Fitting a nanobody to a DUF3192 domain

How can one binder satisfy a surface where greasy side chains lie among charged ones? Nonpolar groups gain from being covered, while charges give up water reluctantly unless offered a partner. That is the problem posed by this site, made of strands, loops and a little helix, on the DUF3192 domain-containing protein of Segatella buccae.

The target: MSRFAREPVKLGMTKSEVVAKMGTPFRTDTYMEGEKHIDVLYYKENLRVGVTPYDVTTTLLFEDGILKSIKQDDKLLQENSVKVDIDKK

The starting nanobody: EVQLVESGGGLVRAGGSLRLSCAASLRIDPNRVHIMGWFRQDPGKEREFVAAISWSSGLISYPDSVKGRFTISKDNARNAVYLQMNNLKPEDTAVYYCAVQGLELSGAAVVRYWGQGTQVTVSS

Folding the sequences together gives this model.
Amino acid sequence: MSRFAREPVKLGMTKSEVVAKMGTPFRTDTYMEGEKHIDVLYYKENLRVGVTPYDVTTTLLFEDGILKSIKQDDKLLQENSVKVDIDKK
Amino acid sequence: EVQLVESGGGLVRAGGSLRLSCAASLRIDPNRVHIMGWFRQDPGKEREFVAAISWSSGLISYPDSVKGRFTISKDNARNAVYLQMNNLKPEDTAVYYCAVQGLELSGAAVVRYWGQGTQVTVSS
């Protein structure tokens, strides 16, 4: 079966293994769901198509330290709004 | 390996319409970001972005040069994207390439595949 890309981060990996490959997440949530210890790690990355940037968030969910879910979401990344605001001043 | 197959190109008079199709051989994972779209290229020039649609979010992007004239859409069941090109102009003459882009998780490396291209020729 063809894969779109290699998957160096796979379900079943530990949190420390994932962080070693992905680096420091920009946000982490930690809570209990019943008896399970839940960690959620968030990574933000850009994906350009032509000159159009998409802001991609990768969300990694861990149950008791084991990676159980990988999900990506995208939004269009606004151009630098600070530069547009400068024109308004 | 991902294969992209374009069809629908041809010769048309200015003001006319064409519909391009691109079918992908990959299985699209709804929990991953894949941006599919179209680029075009004149000989001796760099590829120019034409249209894109995100498989996961449905977000669509066009440059000003085609906005209002071109429409991109997708068909999840067929693993395909379409480009409806209306009010065609001679400057739209180019080889049109289908592309799909995504991210490898580790290192955020861009993974991109290209089709072989389909010729669109718009005569005055």

All structures and binding effects here are inferred by computation rather than observed. Numbering runs sequentially along each chain, without an antibody scheme. Every substitution is in the binder, and each trial is compared with the working design, the best so far.

Do I60P in CDR2 and R112F in CDR3 strengthen or weaken the complex? They are predicted to weaken it greatly. Ile60 only grazes target Leu76, and Arg112 target Arg48, yet the variant has no reliable pose. Proline may distort the binder's backbone, but the contacts cannot say which substitution is responsible.

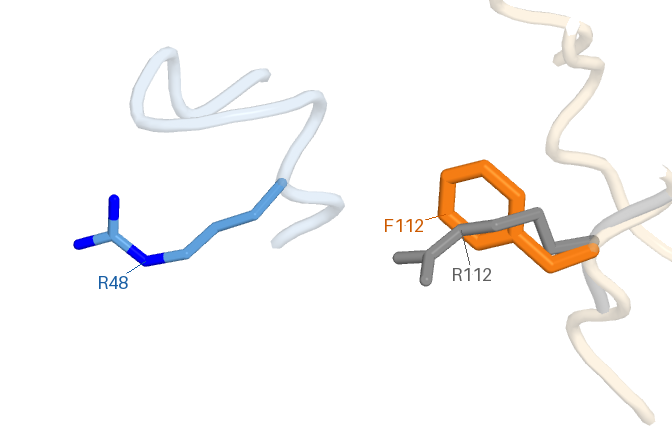
R112F laid onto the starting pose near target Arg48, with the old side chain gray, the new one orange and target residues blue. In every panel, a dashed line is a polar contact in that particular model; the discussion ignores those that don't recur across predictions.

How would E104I and A108R, both in CDR3, change the interaction? They would strengthen it, by prediction. Glu104 hardly meets the target, whereas Ile104 rests against its Ala5. Arg108 keeps alanine's contact with target Glu45, adds a salt bridge to it and reaches Met22. Either change could help, and both enter the working design.

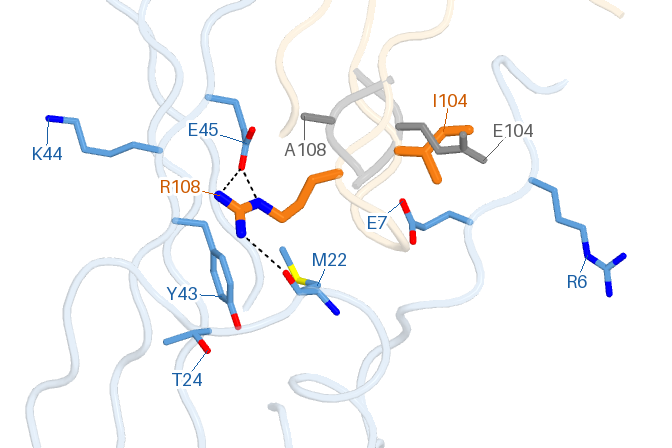
A108R and E104I with target Arg6, Glu7, Met22 and Glu45.

Does the R108L variant outperform this working design? Yes, by a large predicted margin. Leucine gives up the salt bridge but still lies against target Met22 and Glu45, and adds Tyr43. This patch apparently rewards nonpolar cover more than charge pairing, and even glutamate has methylene groups to lean on. Leu108 is carried forward.

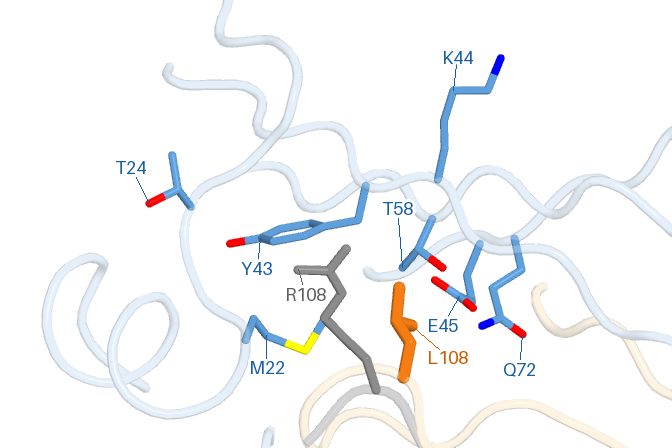
R108L with target Met22, Tyr43 and Glu45.

Is binding diminished by N31R in CDR1 with Y113D in CDR3? Yes, the computed loss is large. Position 31 keeps its backbone hydrogen bond to target Gln72. Asp113 forms a salt bridge with target Arg3, but tyrosine's packing and hydrogen bond at target Phe4 disappear, and binder Val2 and Leu26 leave that ring too. Uncovering Phe4 is a plausible cost.

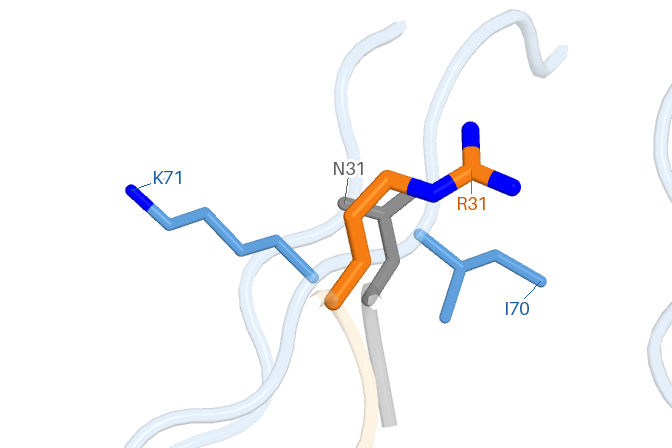
N31R beside target Ile70 and Lys71.

Do I28F in CDR1 and S56R in CDR2 strengthen or weaken the complex? The prediction is that they strengthen it. Ile28 has no lasting contact, while Phe28 meets target Phe4, ring against ring. Position 56 trades serine's hydrogen bond to target Asp74 for a salt bridge with Asp73 and a hydrogen bond to the Gln72 backbone. Both suit their surroundings, and the working design takes them together.

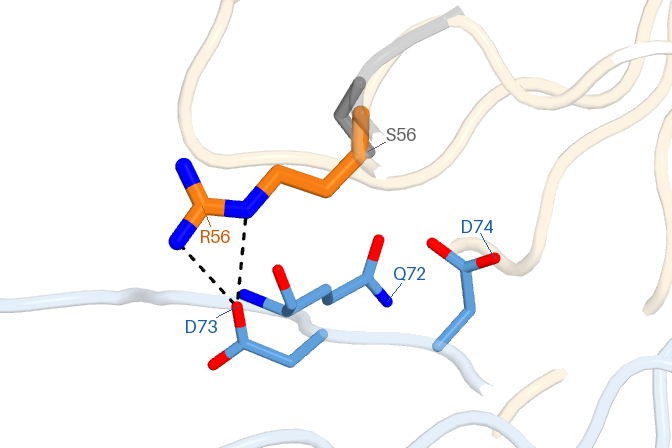
S56R with target Gln72, Asp73 and Asp74.

How would V33Y in CDR1 and S54N in CDR2 change the interaction? They are expected to weaken it severely, and no dependable pose emerges. Val33 nestles among target Val56, Gln72, Asp73 and Asp74, while Ser54 hydrogen-bonds to Asp74. Both replacements are larger, so crowding is a reasonable guess.

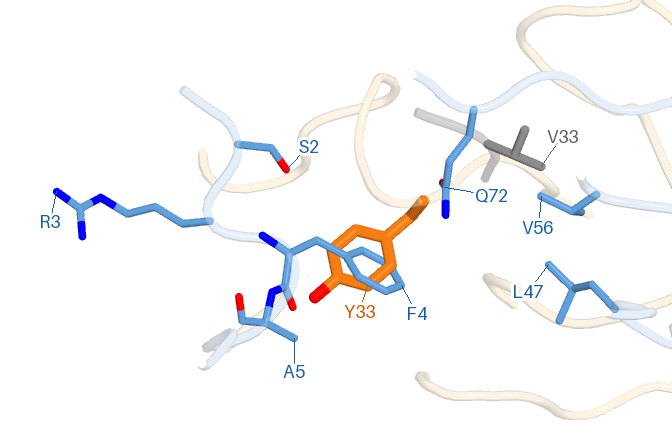
V33Y laid onto the working design's pose near target Leu47, Val56 and Gln72.

Does the variant with G102F and I104H in CDR3 outperform the working design? No, it is predicted to fall far short. Phe102, like the glycine, only brushes target Leu47. His104 exchanges isoleucine's current contact, target Glu7, for Pro8 and a hydrogen bond to the Arg6 backbone. Binder Leu103 loses its backbone hydrogen bond to target Gln72, so the loop may sit less well.

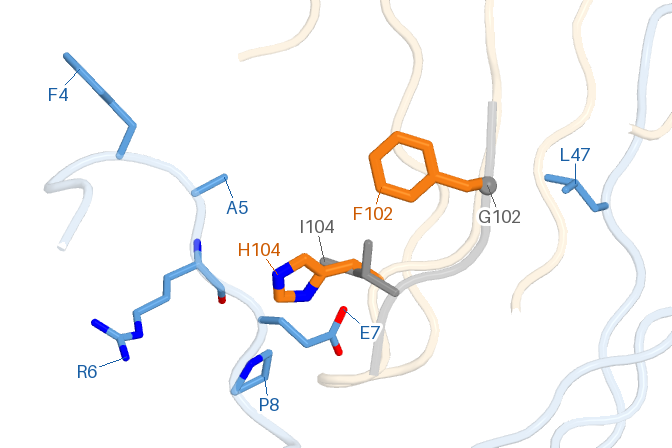
I104H and G102F with target Arg6, Glu7, Pro8 and Leu47.

Is binding diminished by D29G in CDR1 with L59D in CDR2? No, predicted binding is about the same, and the working design stands. Position 29 makes no persistent contact either way. Asp59 loses leucine's packing on target Lys75 and approaches the like charge of Asp74, but gains a hydrogen bond to the Leu76 backbone. Binder Ser57 and Ser61 also gain contacts, so the effects may cancel.

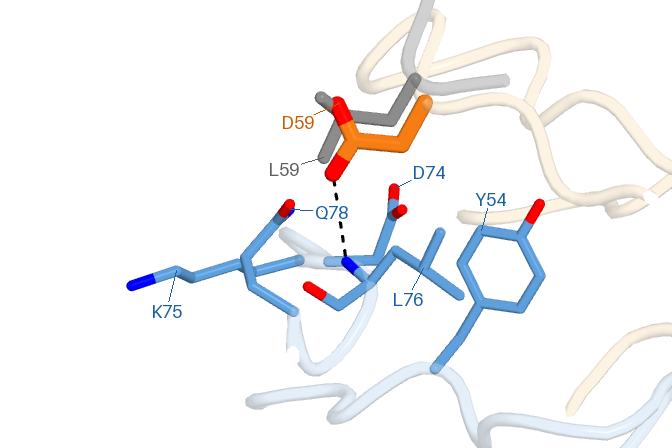
L59D with target Asp74, Lys75 and Leu76.

Does L59P alone strengthen or weaken the complex? It weakens the modelled complex. Proline retains the backbone hydrogen bond to target Tyr54 and contact with Leu76, but lets go of Lys75. Aspartate also gives up Lys75, so the difference may lie in proline's rigidity or its lack of compensating contacts.

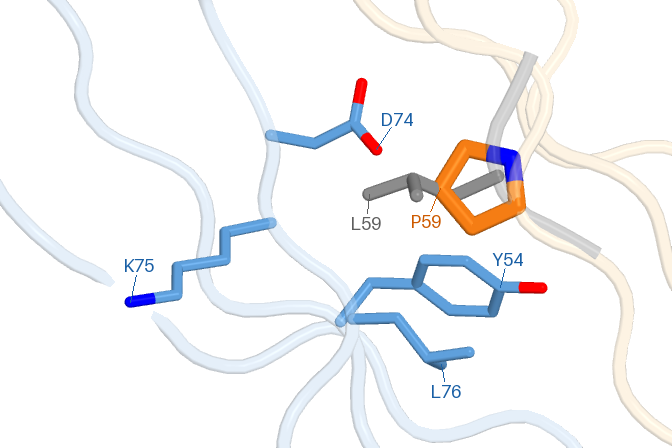
L59P with target Tyr54, Lys75 and Leu76.

How would H34M in CDR1 and I104L in CDR3 change the interaction? They would weaken it greatly, by prediction. Met34 still touches target Phe4, and Leu104 keeps target Glu7 while adding Pro8. However, binder Val2, Phe28 and Val100 all come away from Phe4. Perhaps the histidine helps organize that cluster, although this trial does not isolate it.

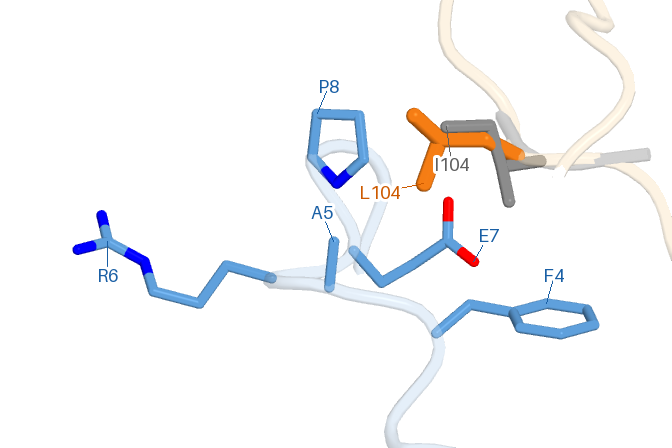
I104L with target Phe4, Glu7 and Pro8.

Does restoring the starting residues through R56S and L108A outperform the working design? No, it is expected to bind less well. Ser56 returns to target Asp74, surrendering the salt bridge with Asp73. Ala108 holds target Glu45 but no longer reaches Met22 or Tyr43. This fits a benefit from the longer side chains without apportioning it.

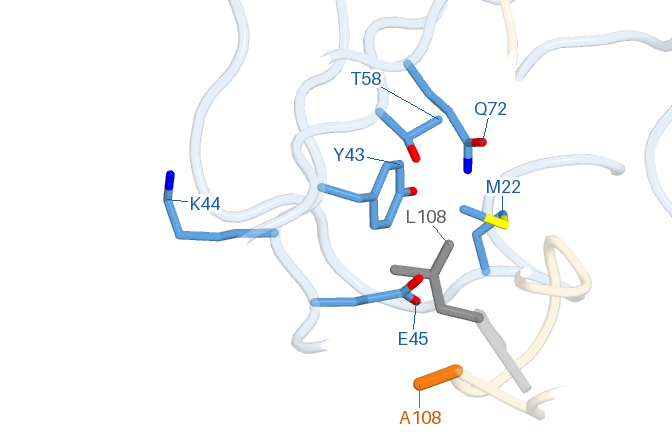
L108A with target Met22, Tyr43 and Glu45.

Is binding diminished in the I35D variant, altered in CDR1? Yes, drastically in the prediction, which finds no convincing pose. Ile35 sits against target Leu47, Val49 and Tyr54. A carboxylate there would shed water with no positive partner among them, which probably explains the loss.

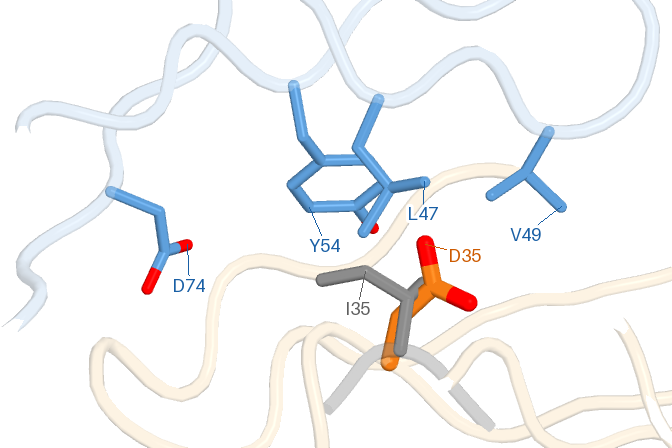
I35D laid onto the working design's pose at target Leu47, Val49 and Tyr54.

Do Q101S and V111I in CDR3 strengthen or weaken the complex? They are predicted to weaken it sharply, leaving the pose uncertain. Gln101 lies along target Leu47 and Val49 and hydrogen-bonds to the Arg48 backbone, while Val111 touches target Phe4 and Ala5. Serine may be too short, isoleucine too bulky, or both.

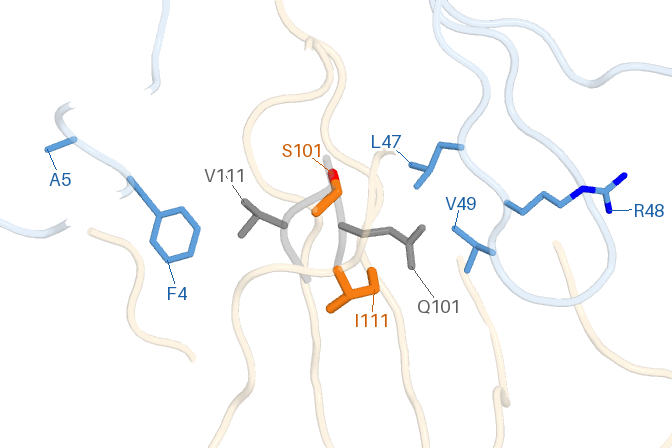
Q101S and V111I with target Phe4, Ala5, Leu47, Arg48 and Val49.

How would I35V in CDR1 and R112L in CDR3 change the interaction? The calculation makes it much weaker. Val35 keeps isoleucine's partners, target Leu47, Val49 and Tyr54, and Leu112 reaches target Phe4, which arginine does not. But the pose shifts, and binder Val2 and Phe28 lose Phe4. A new contact may thus displace existing ones, though either substitution could cause the movement.

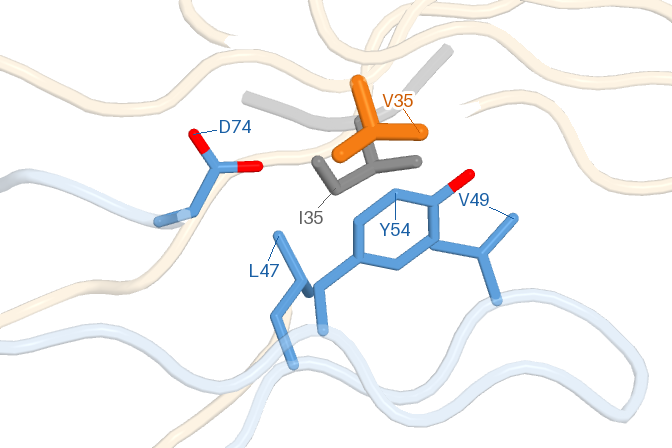
I35V with target Leu47, Val49 and Tyr54.

Does the variant with N31I and R32Y in CDR1 outperform the working design? No, its predicted binding is far poorer. Ile31 preserves the backbone hydrogen bond to target Gln72. Tyr32 leans on target Ile70 and Gln72 but lacks arginine's salt bridge to Glu7 and hydrogen bond to Gln72. Here packing may be a poor replacement for polar bonds.

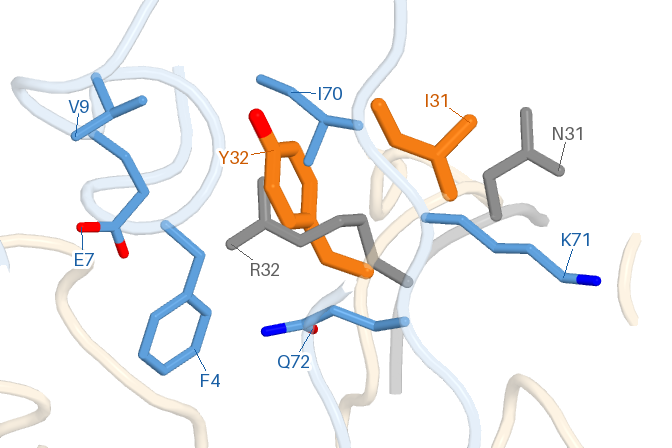
R32Y and N31I with target Glu7, Ile70 and Gln72.

Is binding diminished by V33L in CDR1? Yes, by prediction it is. Leucine keeps target Val56, Gln72 and Asp74 but loses Asp73. Further off, binder Phe39 and Ala52 lose target Val49, and Leu59 its hydrogen bond to target Tyr54. The larger side chain seems to nudge the surfaces apart, consistent with the suspected crowding by tyrosine.

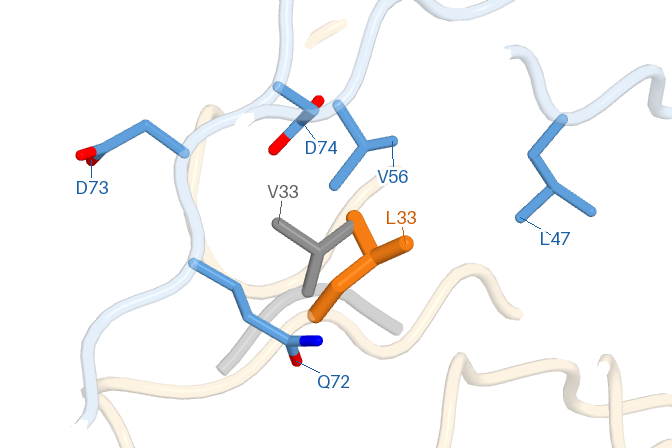
V33L with target Val56, Gln72, Asp73 and Asp74.

Do S57V in CDR2 and L105F in CDR3 strengthen or weaken the complex? They are expected to weaken it greatly, and no trustworthy pose results. Ser57 hydrogen-bonds to target Asp74, which valine's side chain cannot do. Leu105 fits among target Glu7, Val9, Met22 and Ile70, where a ring may lack room. Either could be responsible.

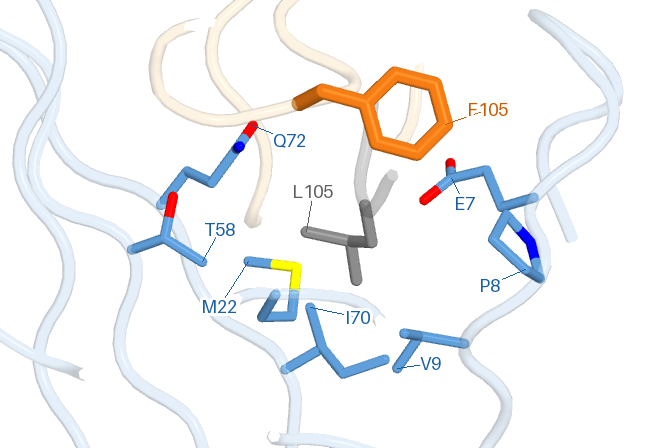
L105F laid onto the working design's pose among target Glu7, Val9, Met22 and Ile70.

How would R32H and H34W in CDR1 change the interaction? They would weaken it greatly, according to the model. His32, like tyrosine, touches target Ile70 and Gln72 without bridging to Glu7. Trp34 fails to hold histidine's contact with target Phe4, and binder Val2, Phe28 and Val100 lose it too. Both changes remove contacts, so the cost may be shared.

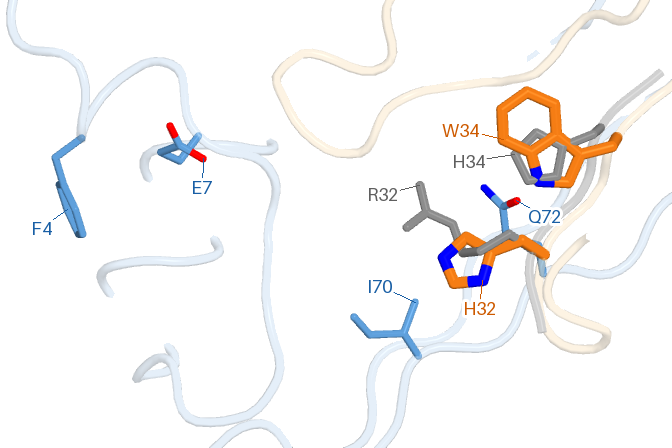
R32H and H34W with target Phe4, Glu7, Ile70 and Gln72.

The best design overall carries I28F, S56R, E104I and A108L. It is predicted to bind far better than the start, with a confidently modelled interface.

Its sequence: EVQLVESGGGLVRAGGSLRLSCAASLRFDPNRVHIMGWFRQDPGKEREFVAAISWRSGLISYPDSVKGRFTISKDNARNAVYLQMNNLKPEDTAVYYCAVQGLILSGLAVVRYWGQGTQVTVSS

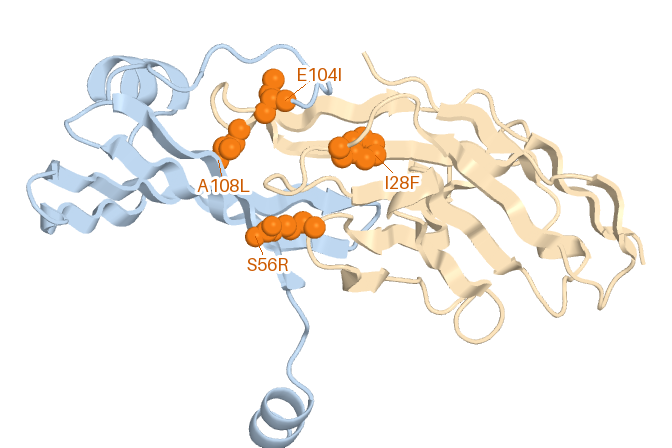
The final complex, with the target pale blue, the binder pale orange and side chains that differ from the start as orange spheres.

What, then, does this target want? The predictions favor nonpolar side chains of well-matched size: binder Ile35 on target Leu47, Val49 and Tyr54, a compact Val33 against target Val56, and Leu108 across target Met22, Tyr43 and Glu45. Evidence from paired substitutions, which is less certain, supports Ile104 and Leu105 beside the target's Glu7 loop, Gln101 along its Leu47 strand, and Phe28, His34, Val111 and Tyr113 enclosing its Phe4. It also favors polar partners for particular target acids: binder Arg32 for Glu7, Arg56 for Asp73, and Ser54 and Ser57 for Asp74.

The predictions argue against charge at binder position 35, extra bulk at 33, proline at 59 and changes that loosen the cluster around target Phe4. Nor do they favor a salt bridge at any price, since beside target Glu45 leucine fares far better than arginine.